User: The target is a poly [ADP-ribose] polymerase from Agaricomycetes, possibly just one domain of it.

Target sequence: MSRQQVKARVGDCAEQYLFHGTRRACHIGDDNNNLNPCNNPDCFFCSILKCSFSMAHVGAHEMFGKGIYTSSCSSKADGYVWNWHMHSHKHTMFLSNVVTGRVQPLYTPDQNRTAPDSGFDSTEGMTTANGGSVQYPETIVYREDAILPSVVVVYTRQQK

Starting minibinder: MIEIDPDFSIAELLELLLEAGRRPDSEETEEIVDEILRLLLEKLQRERFNLGIITFEPEGDKAIVEIRPLDGSVEVRVEAPAPEDFEAFFANR

Predicted complex (target, then binder):
Amino acid sequence: MSRQQVKARVGDCAEQYLFHGTRRACHIGDDNNNLNPCNNPDCFFCSILKCSFSMAHVGAHEMFGKGIYTSSCSSKADGYVWNWHMHSHKHTMFLSNVVTGRVQPLYTPDQNRTAPDSGFDSTEGMTTANGGSVQYPETIVYREDAILPSVVVVYTRQQK
Amino acid sequence: MIEIDPDFSIAELLELLLEAGRRPDSEETEEIVDEILRLLLEKLQRERFNLGIITFEPEGDKAIVEIRPLDGSVEVRVEAPAPEDFEAFFANR
């Protein structure tokens, strides 16, 4: 099912703006002279900027299976953000358009999942407050055409 | 208390983002920041902004928020007085 087909079926309420964190292996975003994506294959951040999201690069064994993980909470997405083999006080995160469609709630881990159940377009890990197993909500899509990088936020983590 | 008006301009929303960044870390402040960012993205997409970068940095006695498109769209910059130890608004460690 393409992104266009999902949007036509469910309309504008099927699309959300969700945060996504990943690893960065270059200094993109560290200053105004570093805005060009790099060619390092270990820089997942720049791969997304150049080629959009890819299911070929998603990790294994996440709590809700092999998919692209997003959250409405930047605090949750920050947990996936890291500077890989480079030093910088700055971190980068995506705020992305996600075509969520019909969202399947997941209350317990399901690490072998590769798709939502029939009739659904995405999954959401439910918080413990809502009877689930995660502290922050997570939304997972299992198709690379369901998500588009739209804005990068460059930030520093608060120091104590 | 921060009120988010959906009719605020991009510049007004960036000013709200700076104001939210001055507040103590809390779950409520994070939710406000996340909502401002989503509204910013919504407005940027109405302006046909395809892909770009939002930066949030101290500069001397000021805090700076900038939007810089990767595709050549208009750059937006807002500054305001900063507290002495202004930190990024994604402080959650």

All structures and outcomes here come from computed predictions, not measurements.

The binder's first-strand I53 rests against the target's V152. Going by the predictions, would I regret ordering I53V?

Expert: Probably; predicted binding is far worse. Valine only grazes the target's L35, V152 and V154, suggesting that isoleucine's extra carbon is needed to reach this hydrophobic patch.

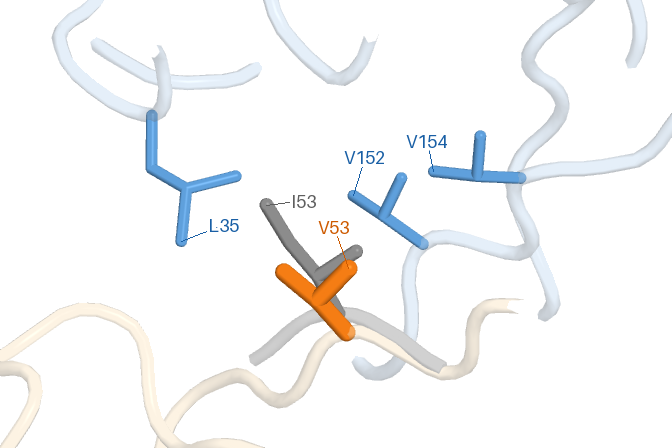
I53V near the target's L35, V152 and V154, with the old side chain gray, the new one orange and target residues blue. These views use one predicted model apiece and draw its polar contacts as dashes; the description keeps to bonds found in a majority of the models.

User: In the binder's second helix, L37 packs against the target's F19 and V153, and Q45 hydrogen-bonds to its N97 and S150. How does L37I+Q45E affect the computed favorability of binding?

Expert: It drops sharply, and no reliable complex emerges. Isoleucine may fit differently, and glutamate cannot donate hydrogen bonds as glutamine does, but their effects cannot be separated.

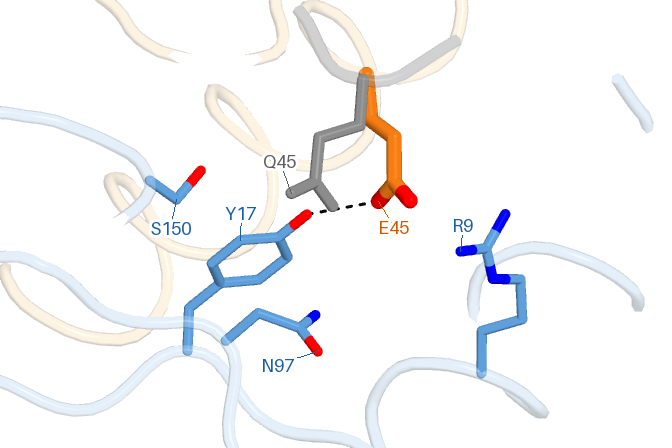
Q45E with the target's Y17, N97 and S150.

User: R38, on that helix, lies against the target's Y17 and hydrogen-bonds to its S72 backbone. True or false: R38Y changes predicted binding very little.

Expert: False; it deteriorates greatly, leaving the binder's placement uncertain. A rigid ring probably cannot reproduce arginine's combination of flexible packing and hydrogen bonding at the tip.

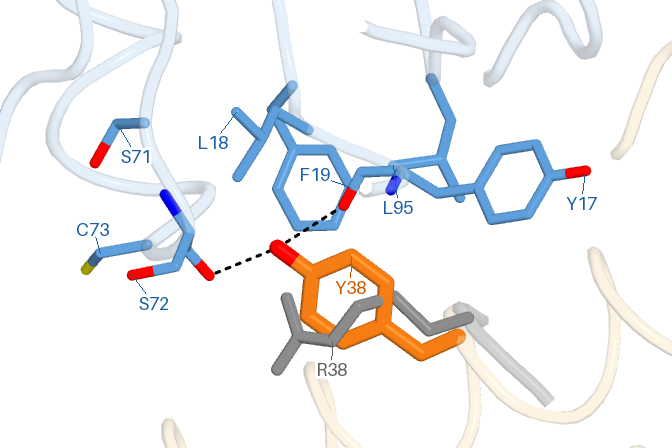
R38Y with the target's Y17, F19 and S72.

User: The helix's L41 sits among the target's Y17, L95, S150 and V151. Does L41R reduce modelled binding?

Expert: Yes, severely, and no convincing arrangement is found. Burying a charge in this largely hydrophobic site is the likely cost.

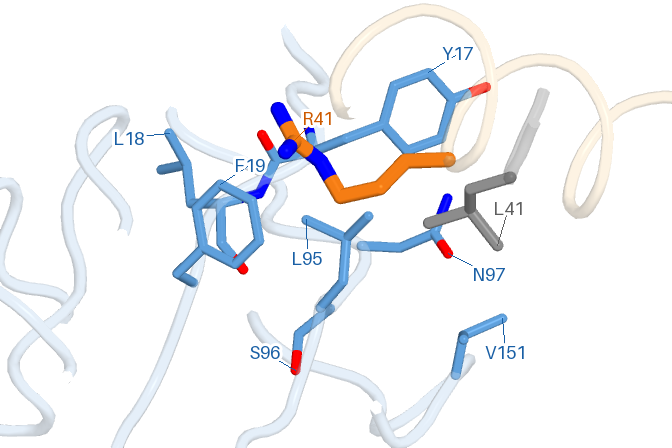
L41R, laid onto the earlier design's pose, with the target's Y17, L95 and V151.

User: The binder's loop residue L70 just brushes the target's L35 and L49. Is L70I an order I'd be expected to regret?

Expert: Probably; predicted binding is much weaker, with no dependable pose. Such faint contacts don't explain that, though the altered branching might disturb the binder's own packing.

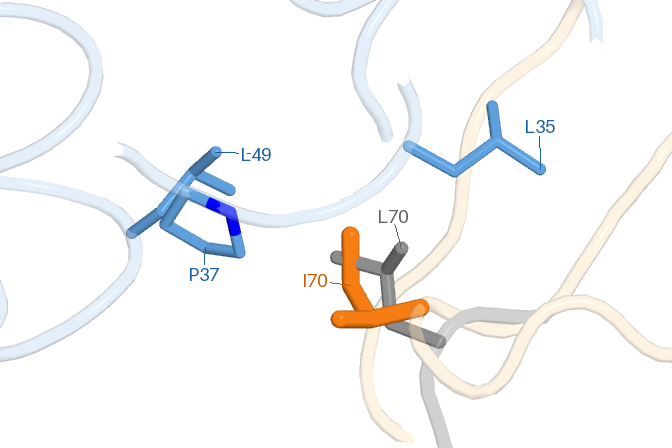
L70I with the target's L35, P37 and L49.

User: In the binder's loops, N50 skims the target's P149 and S150, while F90 packs against its S74, V153 and Y155. What does N50S+F90E do to predicted binding?

Expert: It falls steeply, and the complex is no longer confidently modelled. Putting a carboxylate on a hydrophobic surface is a plausible cause, but N50S may contribute.

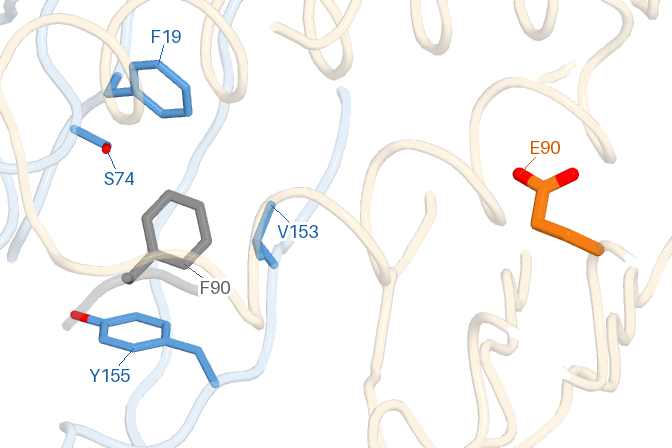
F90E, laid onto the earlier design's pose, with the target's S74, V153 and Y155.

User: The binder's helical L44 grazes the target's V151, and its loop residue E87 contacts the target's Q158. True or false: L44I+E87V leaves computed binding nearly unchanged.

Expert: False; it worsens, though less drastically than in the earlier variants. I44 still only grazes V151, V87 contacts the target's T156 instead, and the binder's D25 loses its hydrogen bond to Q158. A looser hold on the target's tail may be responsible, but neither mutation is isolated.

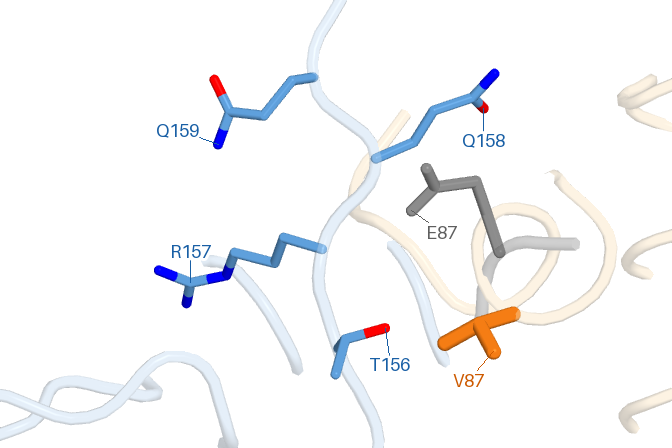
E87V with the target's T156, R157 and Q158.

User: The binder's helical E30 touches and hydrogen-bonds to the target's S75, and R38 engages its Y17 and S72. Is E30A+R38W predicted to reduce binding?

Expert: Yes, greatly, with no trustworthy binding mode. Alanine cannot make that side-chain hydrogen bond, and tryptophan may repeat tyrosine's difficulty at position 38. Either could be to blame.

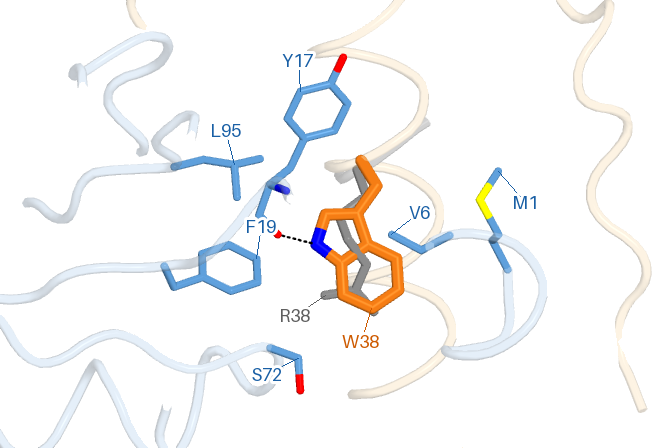
R38W with the target's Y17, F19 and S72.

User: T55, in the binder's first strand, leans on the target's V154. Would the predictions make me regret T55V?

Expert: Probably; modelled binding is far poorer. Valine makes only faint contact with V154, although the binder's R38 picks up the target's L95. The residues are similar in shape, so the hydroxyl may matter, but these contacts don't explain so large a loss.

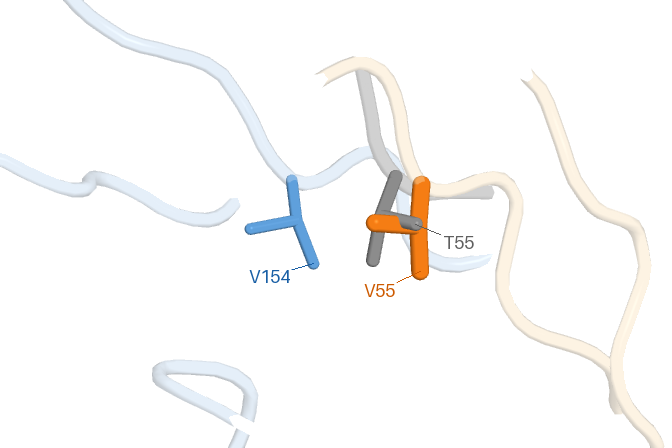
T55V with the target's V154.

User: The binder's helical D34 packs against the target's F19 and S74, hydrogen-bonding to the latter's side chain and backbone. How does D34P affect predicted favorability?

Expert: It goes down a long way, and the docking becomes uncertain. Proline cannot supply those bonds and probably distorts the helix too.

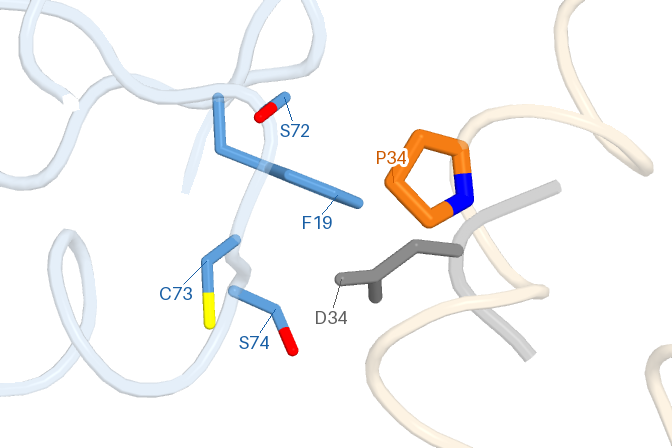
D34P with the target's F19 and S74.

User: The binder's strand residue I54 touches the target's V151 and pairs, backbone to backbone, with its V152 and V154. True or false: I54W hardly changes modelled binding.

Expert: False; it deteriorates badly, and no credible pose remains. The bulky, rigid indole may not fit while the two strands stay paired.

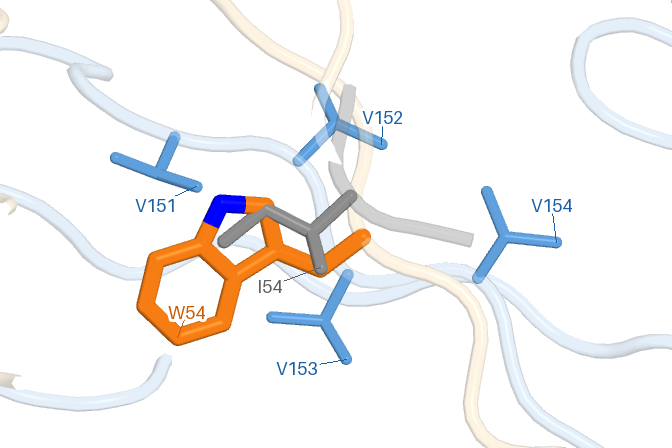
I54W with the target's V151 through V154.

User: The binder's loop residue D25 hydrogen-bonds to the target's Q158, and F90 meets its S74, V153 and Y155. Does D25T+F90Y reduce predicted binding?

Expert: No, it roughly holds, so the starting design remains the incumbent. T25 packs against Q158 without the hydrogen bond, and Y90 keeps S74 and Y155 but loses V153. Retaining an aromatic ring may help, though the mutations could also offset each other.

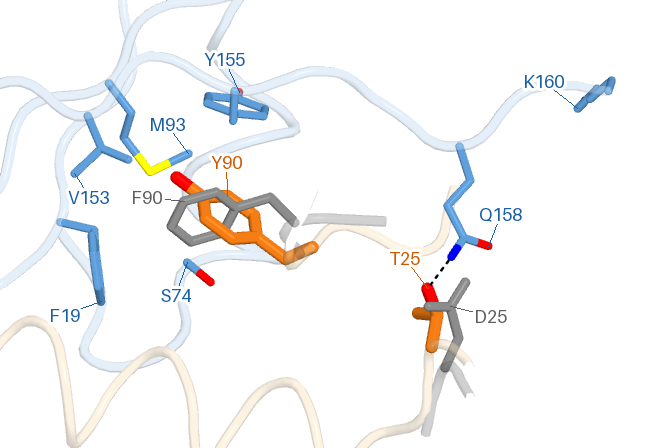
F90Y and D25T with the target's S74, V153, Y155 and Q158.

User: Take the binder's R38, against the target's Y17 and S72, together with F90, against its S74, V153 and Y155. Judging by the predictions, would I regret R38F+F90M?

Expert: Probably; computed binding is far worse, without a well-defined complex. Every variant with a ring at 38 fares badly, which points toward R38F, but losing the ring at 90 could also hurt.

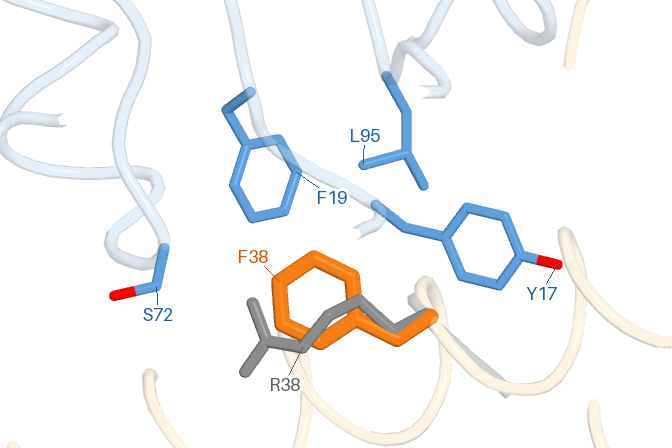
R38F with the target's Y17, F19 and S72.

User: Back at the binder's I54, which touches the target's V151 and pairs with its V152 and V154, how does I54M affect the computed favorability of binding?

Expert: It goes up, and this variant becomes the incumbent. M54 keeps the backbone pairing and packs against the target's V153. Slender, flexible methionine may settle into a space that cannot take tryptophan.

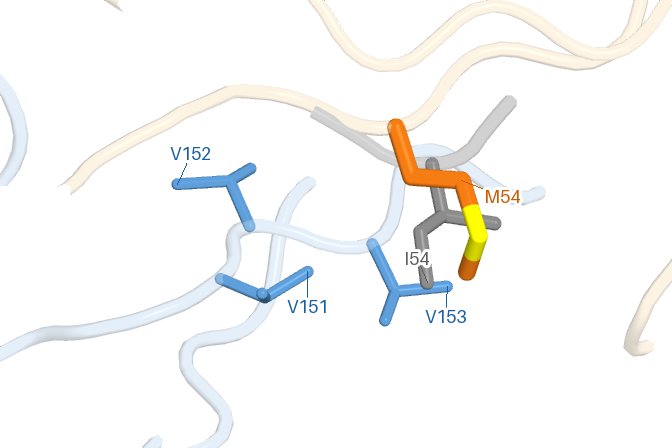
I54M with the target's V151, V152 and V153.

User: In this incumbent, A91 in the binder's terminal loop has no consistent target contact. True or false: adding A91L changes predicted binding very little.

Expert: False; it improves, and A91L joins I54M in the incumbent. L91 packs against the target's Y155 and forms a backbone hydrogen bond with its T156, while the binder's F90 loses the target's V153. The larger hydrophobic side chain probably anchors the loop in a new position.

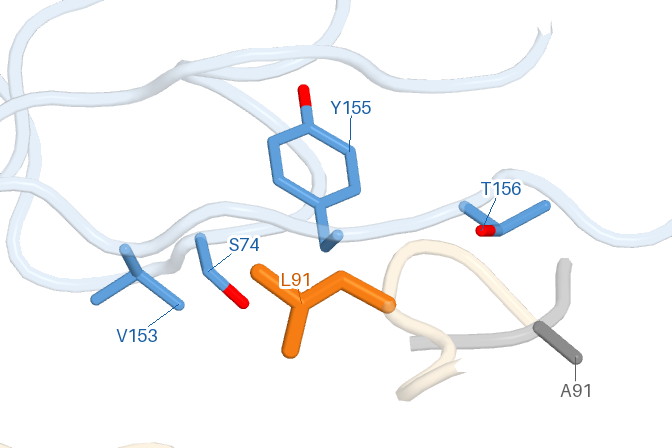
A91L, with the old binder laid onto the new pose, near the target's S74, Y155 and T156.

User: G21, in the binder's first helix, has no stable target contact, and its loop residue N92 brushes the target's S75 and Q158. Does adding G21E+N92H reduce modelled binding?

Expert: No, it increases it, and both are kept. E21 still makes no lasting contact, and H92 only grazes the target's S74 and S75. Elsewhere, the binder's E30, F90 and L91 gain contacts with the target's S75 backbone, Q159 and S74 respectively, while its T55 leaves the target's V154. Replacing glycine may steady the helix, or histidine may shift the loop; neither can be credited alone.

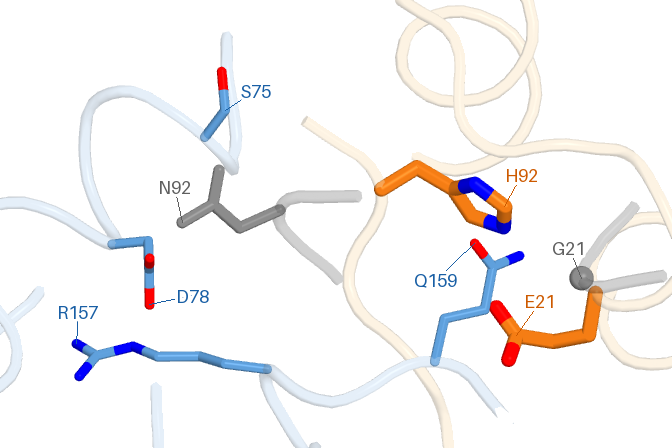
N92H and G21E with the target's S75, D78 and Q159.

User: Which design is best overall?

Expert: The one carrying G21E+I54M+A91L+N92H. Its interface is confidently modelled, and it is predicted to bind far better than the start.

Its sequence: MIEIDPDFSIAELLELLLEAERRPDSEETEEIVDEILRLLLEKLQRERFNLGIMTFEPEGDKAIVEIRPLDGSVEVRVEAPAPEDFEAFFLHR

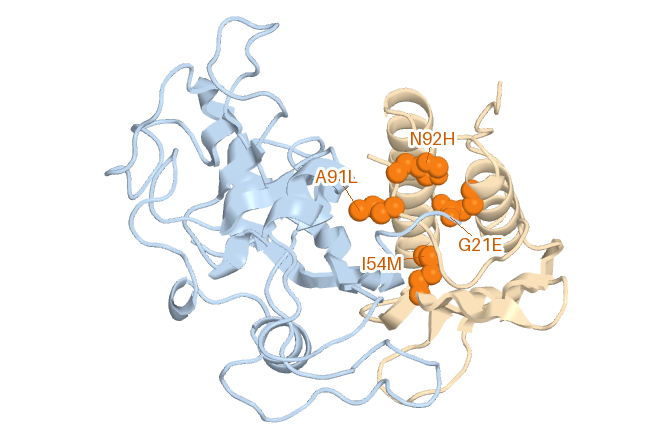
The final complex, with the target pale blue, the binder pale orange and side chains that differ from the start as orange spheres.

User: What does this target want from a binder?

Expert: The predictions favor a strand that pairs, through binder positions 52 and 54, with the target's S150, V152 and V154. They prefer isoleucine at 53, flexible methionine at 54 and threonine at 55, which ends up hydrogen-bonded to the target's N32.

Alongside, they favor a helix that lays L37 and L41 on the target's Y17, F19, L95 and V153. Polar residues flank that patch: the binder's E30, D34, R38 and Q45 hydrogen-bond to the target's S75, S74, S72 and N97/S150 respectively. The evidence for positions 30, 37 and 45 is weaker, since they change only in paired mutations.

In the binder's terminal loop, the predictions favor leucine at 91 against the target's Y155, and possibly an aromatic at 90. The final model also puts the binder's F89 on the target's V153 and Y155, with salt bridges from its E57 and R93 to the target's K90 and D78.

They argue against charge at 41, proline at 34, rings at 38 and tryptophan at 54. Even mild-looking swaps need caution, as I53V, T55V and L70I each sharply lower predicted binding.